Client: The binder, an antibody Fv, covers a mostly helical surface with hydrophobic patches set among charged side chains. That surface belongs to a WXG100 family type VII secretion target from Streptosporangiales.

The target sequence is: MPIKHQLLREAAEKEALADTFTRYAKTLAVVFDGIPAQQRGGESYWKGPAAERYQAHAVQLRSQIGNLETGCLATAENLRRRARQLREEAAQAPDPM

The starting design is: VH: QVQLQQSDAELVKPGASVKISCKASGYTFTDYDMHWAKQKPEQGLEWIGYIRPFNGGIKYNEKFKGKATLTADKSSSTAYMQLNSLTSEDSAVYFCKRFPPDHWGQGTTLTVSS VL: DIQMTQSPASLSVSVGETVTITCRASENVRKTVAWYQQKQGKSPQLLVYAASNLLDGVPSRFSGSGSGTQYSLKINSLQSEDFGSYYCQHNLFSPVTFGGGTRLEIK

Backbone model:
């Protein structure tokens, strides 16, 4: 199997996976935007113990979604970097006869 | 390679407005949020806000609402920050950054003087 | 606003030493902490995200840790290229805020 074609195929697979993680991150960003982030003391809004419990859960969920979004995009960046390296290696590899 | 190229340094008078540009290359502009930050030697880094090019979402630090206006032009892969009603307190280096992971522009120095 | 109190403000150390920089948040930031390195005249560069995740390509001598209100960046066996300024940042609530910075200088 030609080394050059193997390197290009592997690069394309990593790029496709990076695109998948990018799509996941866009979905997470939409979910993140939909979680209310309420500032303490500044708004006329729902109050009391039930509101406080809801706020605590929303804060936790926002942090988890935000960290996951960051992780997905960091993974996508890493995959794209590795794909670029493979394409550079492929450019130096001998062509099939 | 990801690159964010910011517009040149600006020297402006108090009360004026300035529009700083940040041209992105080496990635799909609509895949990532564009953030802006202010850096002064004595006060460190301050977050101004972000724009989300894929859906037009914007978030501002309340301190900068009315001071800063964020826009993006998807066709040119360029983000903009307009600063209004400039005072000497607005003199700083301003960065755009893609997030995440972070890639930063080179910075644009704004000097506001009488 | 959540305040990020970073310490020390500056530190003189020798190559090969181990350094720990700390960041205290005024409230629980639930590991939404990033660490940046800024060399003089350059823009900041991300080292750590989500408190403990090292960005690919960052040397393994860097590590982040912490939870709640207390976070740390540790540099084992300091190298000459590690001198510069370091900043923590949270991203839990608007506004995103940075620590005041730590200048790491050669002794």
């Amino acid at each position: 199997m030609p080394i050059k074609h193997q390197l290009l195929r592997e690069a394309a697979e990593k790029e496709a996976l990076a695109d998948t993680f990018t799509r996941y991150a866009k979905t997470l960003a939409v979910v993140f935007d939909g979680i209310p982030a309420q500032q303490r003391g500044g708004e006329s809004y729902w109050k009391g113990p039930a509101a406080e419990r809801y706020q605590a859960h929303a804060v936790q969920l926002r942090s988890q979604i935000g960290n996951l979004e960051t992780g997905c995009l960091a993974t996508a960046e890493n995959l794209r970097r590795r794909a670029r390296q493979l394409r550079e290696e492929a450019a130096q590899a001998p062509d099939p006869m | 390679q990801v690159q964010l190229q910011q517009s040149d340094a600006e020297l402006v008078k108090p009360g004026a407005s300035v529009k700083i540009s940040c041209k992105a290359s080496g990635y799909t502009f609509t895949d990532y949020d564009m953030h802006w930050a202010k850096q002064k030697p004595e006060q460190g880094l301050e977050w101004i806000g972000y724009i989300r090019p894929f859906n037009g979402g914007i978030k501002y630090n309340e301190k900068f609402k009315g001071k800063a206006t964020l826009t993006a032009d998807k066709s040119s892969s360029t983000a903009y920050m307009q600063l209004n009603s400039l005072t000497s307190e607005d003199s700083a280096v301003y960065f755009c950054k893609r997030f995440p992971p972070d890639h930063w522009g080179q910075g644009t120095t704004l000097t506001v003087s009488s | 606003d959540i305040q990020m109190t970073q310490s020390p403000a500056s530190l003189s150390v020798s190559v090969g030493e181990t350094v720990t920089i700390t960041c205290r948040a005024s409230e629980n930031v639930r590991k939404t902490v990033a660490w940046y390195q800024q060399k003089q005249g350059k823009s900041p560069q991300l080292l750590v995200y989500a408190a403990s995740n090292l960005l690919d390509g960052v040397p393994s001598r860097f590590s982040g840790s912490g939870s709640g209100t207390q976070y740390s960046l540790k540099i084992n066996s300091l190298q000459s290229e590690d001198f510069g300024s370091y900043y923590c940042q949270h991203n839990l609530f608007s506004p995103v805020t940075f620590g005041g910075g730590t200048r790491l200088e050669i002794k």

Consultant: Every structure and outcome here, however plausible, is computed rather than measured. H: and L: mark the antibody's heavy and light chains, target residues have no prefix, and numbering is sequential along each chain. Each mutant is compared with the parent, the best design so far.

Client: What does H:R52T/L:R30K do?

Consultant: It scores far below the parent. In CDR-H2, H:R52 forms a salt bridge with D33 and a hydrogen bond to the A29 backbone. In CDR-L1, L:R30 lies along V59, Q60 and S63, hydrogen bonding to Q60. The mutant cannot be placed reliably on the target. Threonine cannot keep the salt bridge, a plausible cost, but neither substitution is tested alone.

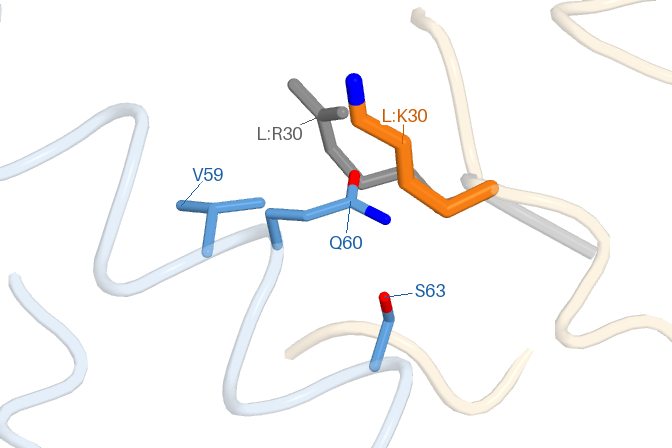
L:R30K is overlaid on the parent's pose, with the old side chain gray, the new one orange, and target V59, Q60 and S63 blue. Only one of the repeated predictions is pictured each time, with dashes for its possible hydrogen bonds; the text counts only contacts that most of the models share.

Client: And H:R98N, in CDR-H3?

Consultant: It is expected to reduce affinity greatly. H:R98 pairs with the carboxylate of E77, whereas asparagine is shorter and neutral. No dependable binding position emerges, which suggests that this salt bridge helps anchor the antibody.

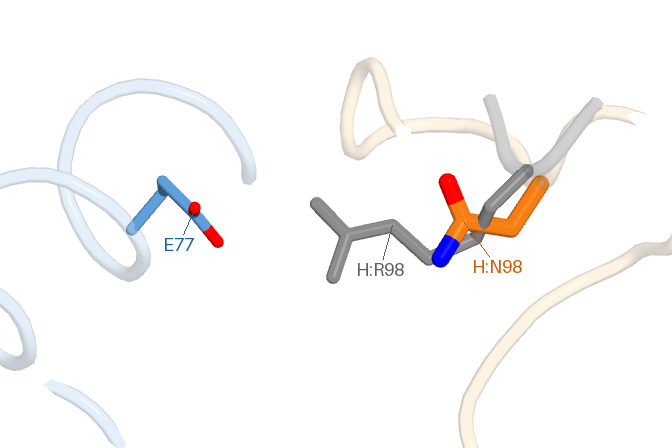
H:R98N is overlaid on the parent's pose beside target E77.

Client: How does L:R30G fare?

Consultant: It is superior by the score and becomes the parent. The arginine's contacts with V59, Q60 and S63 disappear, but the backbones of L:G30 and L:K31 now hydrogen bond to N67, and L:L92 settles against R62. Removing the long side chain probably lets the loop's main chain approach the helix.

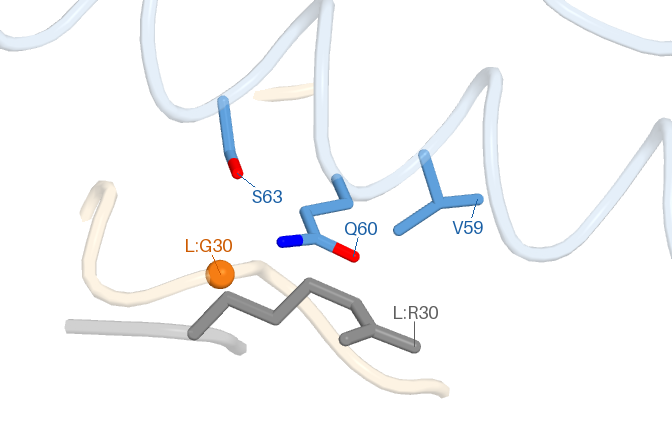
L:R30G is shown with target V59, Q60 and S63.

Client: What about H:D31Q/H:P101I?

Consultant: The pair is computed to be strongly unfavorable, with no trustworthy placement. In the parent, H:D31 of CDR-H1 meets T22 and forms a salt bridge with K26, while H:P101 of CDR-H3 rests on L73 and A74. Glutamine gives up the charge and isoleucine frees a constrained backbone, so either could be responsible.

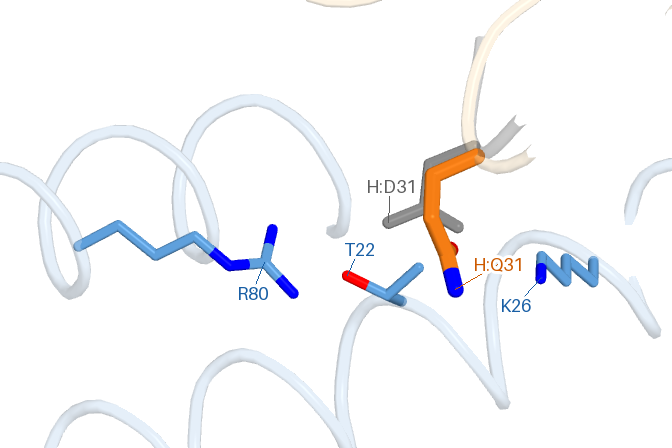
H:D31Q is overlaid on the parent's pose near target T22, K26 and R80.

Client: What comes of H:G57L/L:T32L/L:N91D?

Consultant: This mutant is far inferior by the score, and its position is uncertain. H:G57 in CDR-H2 has no consistent target contact, L:T32 in CDR-L1 sits against S63, and L:N91 in CDR-L3 grazes target F32. A charge beside that aromatic ring could be costly to shield from water, though the substitutions are not separated here.

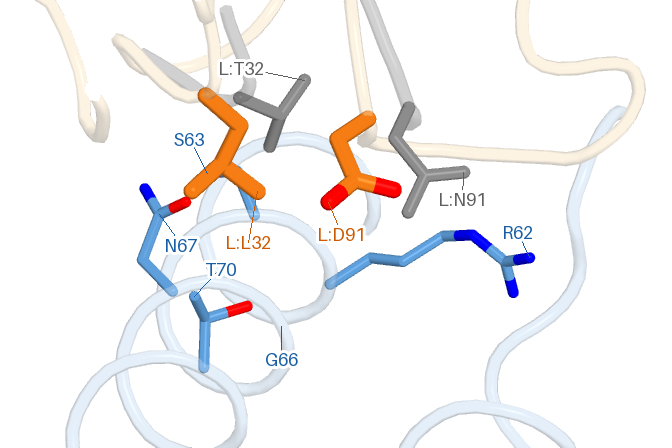
L:T32L/L:N91D is overlaid on the parent's pose with target R62, S63, G66, N67 and T70.

Client: And H:Y50D/H:F99Y/L:N91D?

Consultant: It too scores far below the parent, without a convincing fit. The original contacts are all marginal: H:Y50 with target D33, H:F99 with T70, and L:N91 with target F32. Aspartate at H:50 might repel D33. L:N91D appears in this mutant and the previous one, making it suspect without proving it harmful.

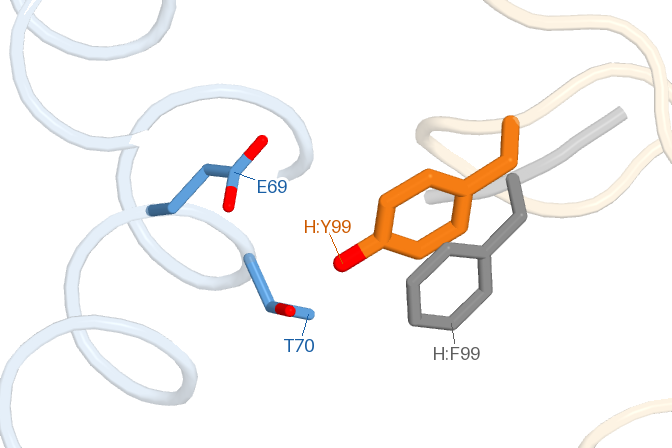
H:F99Y is overlaid on the parent's pose beside target E69 and T70.

Client: How does L:T32A/L:L92Q compare?

Consultant: A large reduction in affinity is expected. In the parent, L:T32 touches S63, while L:L92 of CDR-L3 lies against R62 and S63 and hydrogen bonds to R62 through its backbone. The new contacts are unresolved, but shrinking one side chain and making the other polar may weaken the packing around S63.

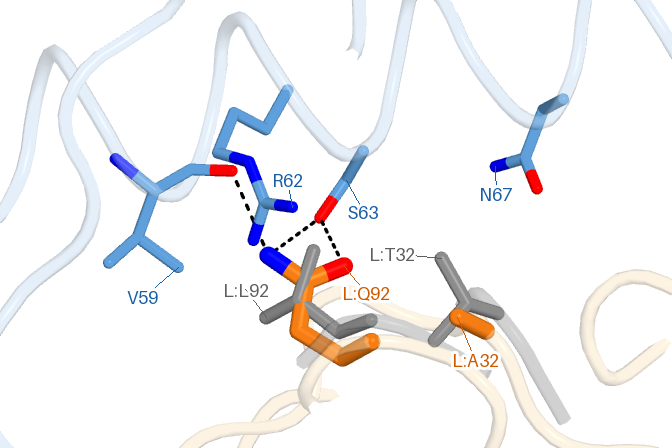
L:T32A/L:L92Q is shown with target V59, R62, S63 and N67.

Client: What about L:L92I?

Consultant: It scores about level with the parent, which stays. Isoleucine keeps the backbone hydrogen bond to R62 and the packing against R62 and S63. The site seems to accept either branching pattern in a hydrophobic side chain of this size.

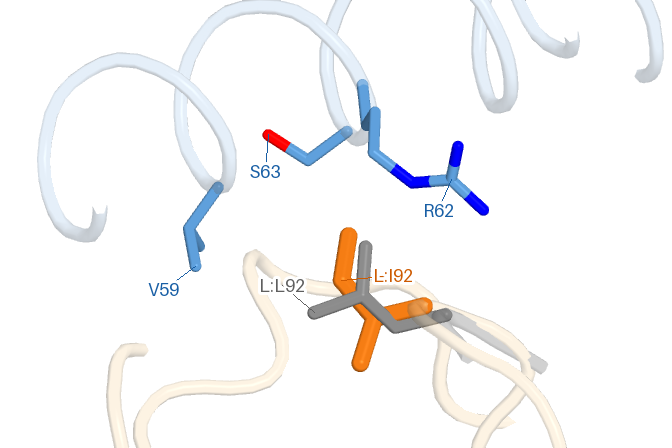
L:L92I is shown with target V59, R62 and S63.

Client: And H:Y32L/L:G30F/L:L92F?

Consultant: That combination is computed to be highly unfavorable and has no reliable bound arrangement. It removes the ring that H:Y32 sets against L73, adds bulk where the L:G30 backbone meets N67, and enlarges L:L92 beside R62 and S63. Crowding of the light chain is plausible, but the lost tyrosine may also matter.

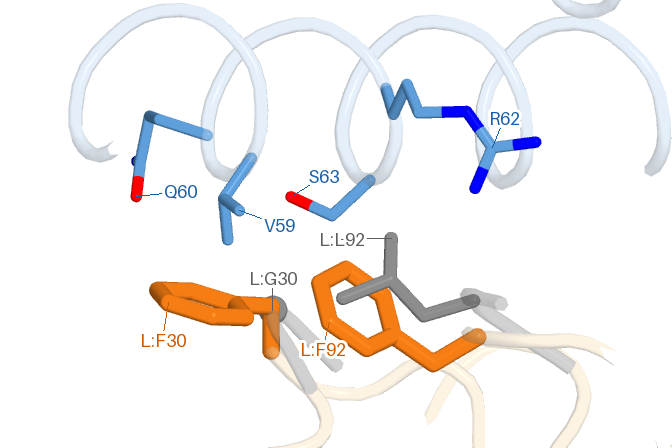
L:G30F/L:L92F is shown with target V59, Q60, R62 and S63.

Client: What does L:T32V do?

Consultant: It is essentially neutral by the score and is not kept. Valine has much the same shape as threonine and rests on S63 just as it does, so the hydroxyl appears dispensable.

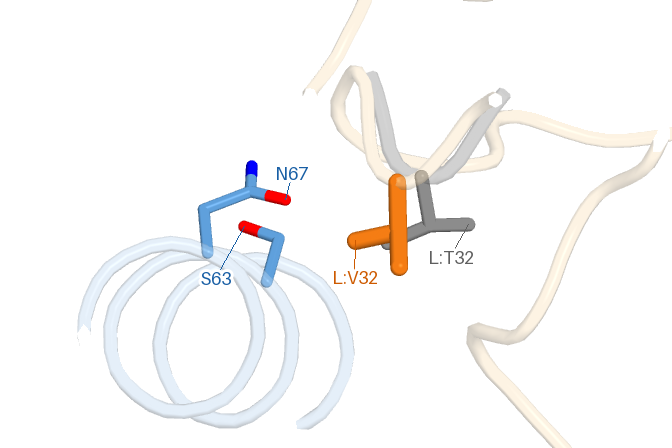
L:T32V is shown with target S63 and N67.

Client: And L:L92M?

Consultant: Methionine scores below the parent. It reaches V59 as well as R62 and S63, but the backbone hydrogen bond to R62 disappears, and neighboring L:F93 loses its contact with R62. The longer, unbranched chain may shift the loop, costing more than the added contact returns.

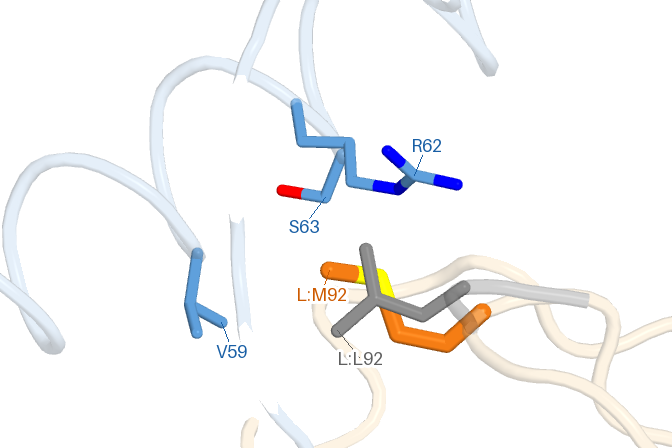
L:L92M is shown with target V59, R62 and S63.

Client: How does L:T32L/L:V96Y fare?

Consultant: It is expected to enhance affinity, and both substitutions join L:R30G in the parent. Where threonine meets only S63, L:L32 spreads across target F32, S63, G66 and N67. In CDR-L3, L:V96 has no lasting contact, while tyrosine brushes target F32, D33 and R62. H:R52 gains contact with A29 and H:P100 with E69, although the L:G30 and L:K31 backbone bonds to N67 are lost.

Leucine plausibly fills space that threonine and valine cannot reach, but the credit belongs to the pair. Its presence here suggests that the earlier triple containing L:T32L suffers from its other substitutions or their combination.

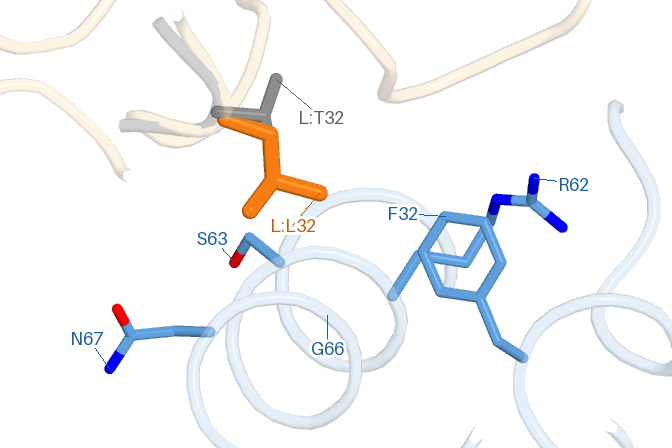
L:T32L is shown with target F32, R62, S63, G66 and N67.

Client: What about H:P101Y/L:N28L?

Consultant: By the score it is far inferior, and the antibody binds in a different modelled position. H:P101 leaves L73 and A74, its replacement meeting M1. In CDR-L1, the faint contact of L:N28 with V59 gives way to leucine against L17 and F21. Tyrosine may be too large for the original site, or the added hydrophobic surface may favor another patch.

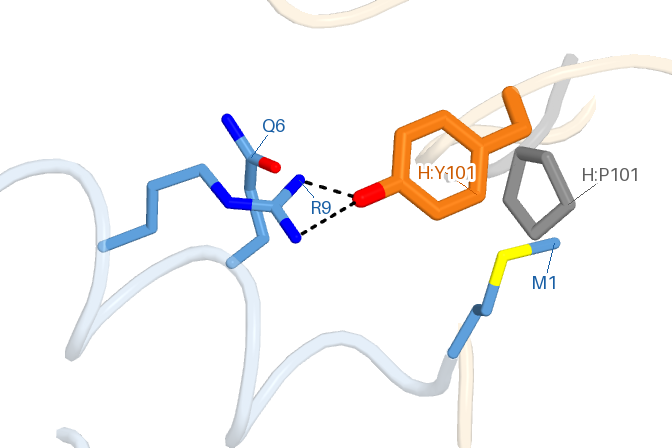
H:P101Y is shown near target M1, Q6 and R9, with the parent overlaid on the new pose.

Client: And H:P101L/L:K31T/L:L92I?

Consultant: This one scores above the parent, and all three substitutions carry forward. H:L101 keeps proline's contacts with L73 and A74 and adds T70. L:T31 hydrogen bonds to N67, where lysine has no steady partner. L:I92 retains leucine's contacts with V59, R62 and S63, including the backbone bond. Since L:L92I alone is neutral in an earlier parent, the gain probably comes from the wider hydrophobic contact, the new hydrogen bond, or both.

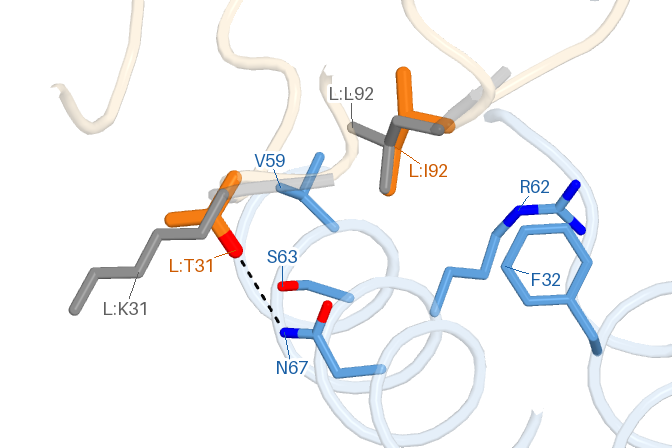
L:K31T/L:L92I is shown with target F32, V59, R62, S63 and N67.

Client: What does H:G57L do alone?

Consultant: Predicted affinity is about unchanged, so glycine stays. Leucine reaches target D33, which glycine does not, but a hydrocarbon beside a carboxylate probably offers little. This tolerance adds to the suspicion of L:N91D in the earlier triple.

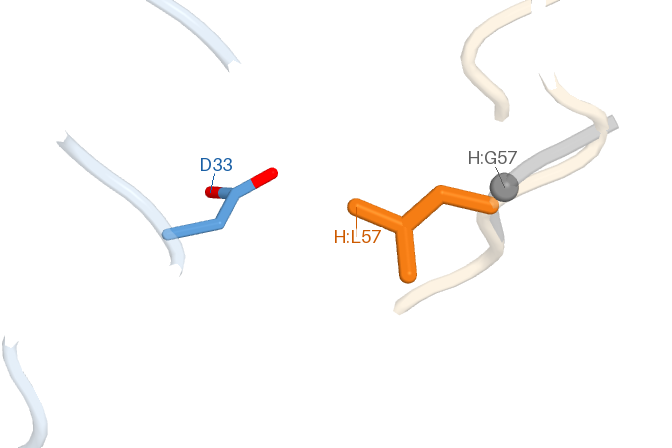
H:G57L is shown beside target D33.

Client: How does H:R52Y/H:P100Y/L:F93V compare?

Consultant: It is computed to be very unfavorable. H:Y52 only skims K26, A29 and D33, without arginine's salt bridge. H:P100 spans E69, T70 and L73, whereas tyrosine keeps just T70. L:F93 covers A37, A58, V59 and R62, while valine holds only A37 and R62.

Elsewhere, H:L101 trades T70 and A74 for E77, H:H103 replaces H:Y32 in hydrogen bonding to E77, and L:Y49 gains A74. These adjustments apparently fail to offset the lost charge pair and packing, though no single substitution can be blamed.

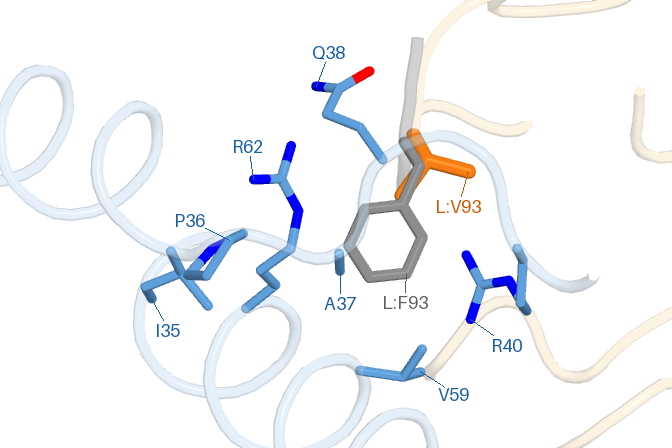
L:F93V is shown with target residues including P36, A37, V59 and R62.

Client: And H:Y50H/L:Y49K/L:F93N?

Consultant: It roughly ties with the parent and is not adopted. Histidine loses the hydrogen bond from H:Y50 to target D33, but H:K59 gains a salt bridge there. In the framework, L:K49 touches T70 as tyrosine does. L:N93 exchanges phenylalanine's broad packing for a hydrogen bond to R62. Also lost are the contacts of H:P100 with E69, L:T31 with N67, and L:L32 with G66. The polar gains may balance these losses.

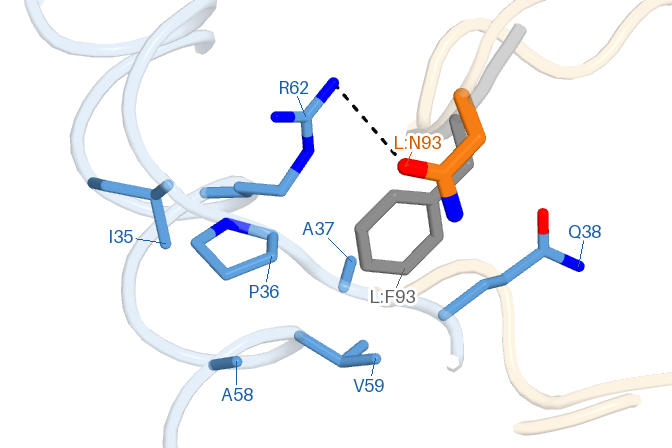
L:F93N is shown with target residues including A37, A58, V59 and R62.

Client: Which design is best overall?

Consultant: The one carrying H:P101L/L:R30G/L:K31T/L:T32L/L:L92I/L:V96Y. It scores far above the start, although confidence in its predicted interface is only moderate.

Its sequence is: VH: QVQLQQSDAELVKPGASVKISCKASGYTFTDYDMHWAKQKPEQGLEWIGYIRPFNGGIKYNEKFKGKATLTADKSSSTAYMQLNSLTSEDSAVYFCKRFPLDHWGQGTTLTVSS VL: DIQMTQSPASLSVSVGETVTITCRASENVGTLVAWYQQKQGKSPQLLVYAASNLLDGVPSRFSGSGSGTQYSLKINSLQSEDFGSYYCQHNIFSPYTFGGGTRLEIK

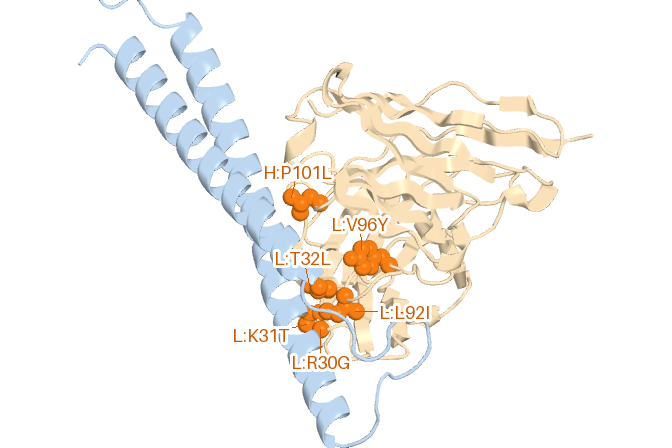
The whole final complex shows the target in pale blue and the binder in pale orange, with side chains that differ from the start as orange spheres.

Client: What does this target want from a binder?

Consultant: The predictions favor complementary charges around closely fitted hydrophobic contacts. H:R98 pairs with E77, H:R52 with target D33, H:D31 with K26, and L:D56 with R81. The case for H:R98 is strongest because it is replaced alone; H:R52 and H:D31 change only in combinations, and L:D56 is untested.

On the patch formed by T70, L73 and A74, they favor proline at H:100 and leucine at H:101, with H:Y32 alongside. From V59 to N67, they favor glycine at L:30, a small hydrogen bonding residue at L:31, leucine at L:32 together with tyrosine at L:96, and leucine or isoleucine at L:92, preserving the backbone bond to R62. L:F93 packs broadly but appears replaceable in some settings.

The predictions argue against removing the salt bridges or using methionine at L:92. Less certainly, since the evidence comes from combinations, they disfavor aspartate at L:91 and aromatic bulk at L:30, L:92, H:100 or H:101. An added contact seems worthwhile only when its chemistry suits the target and it outweighs the interactions it displaces.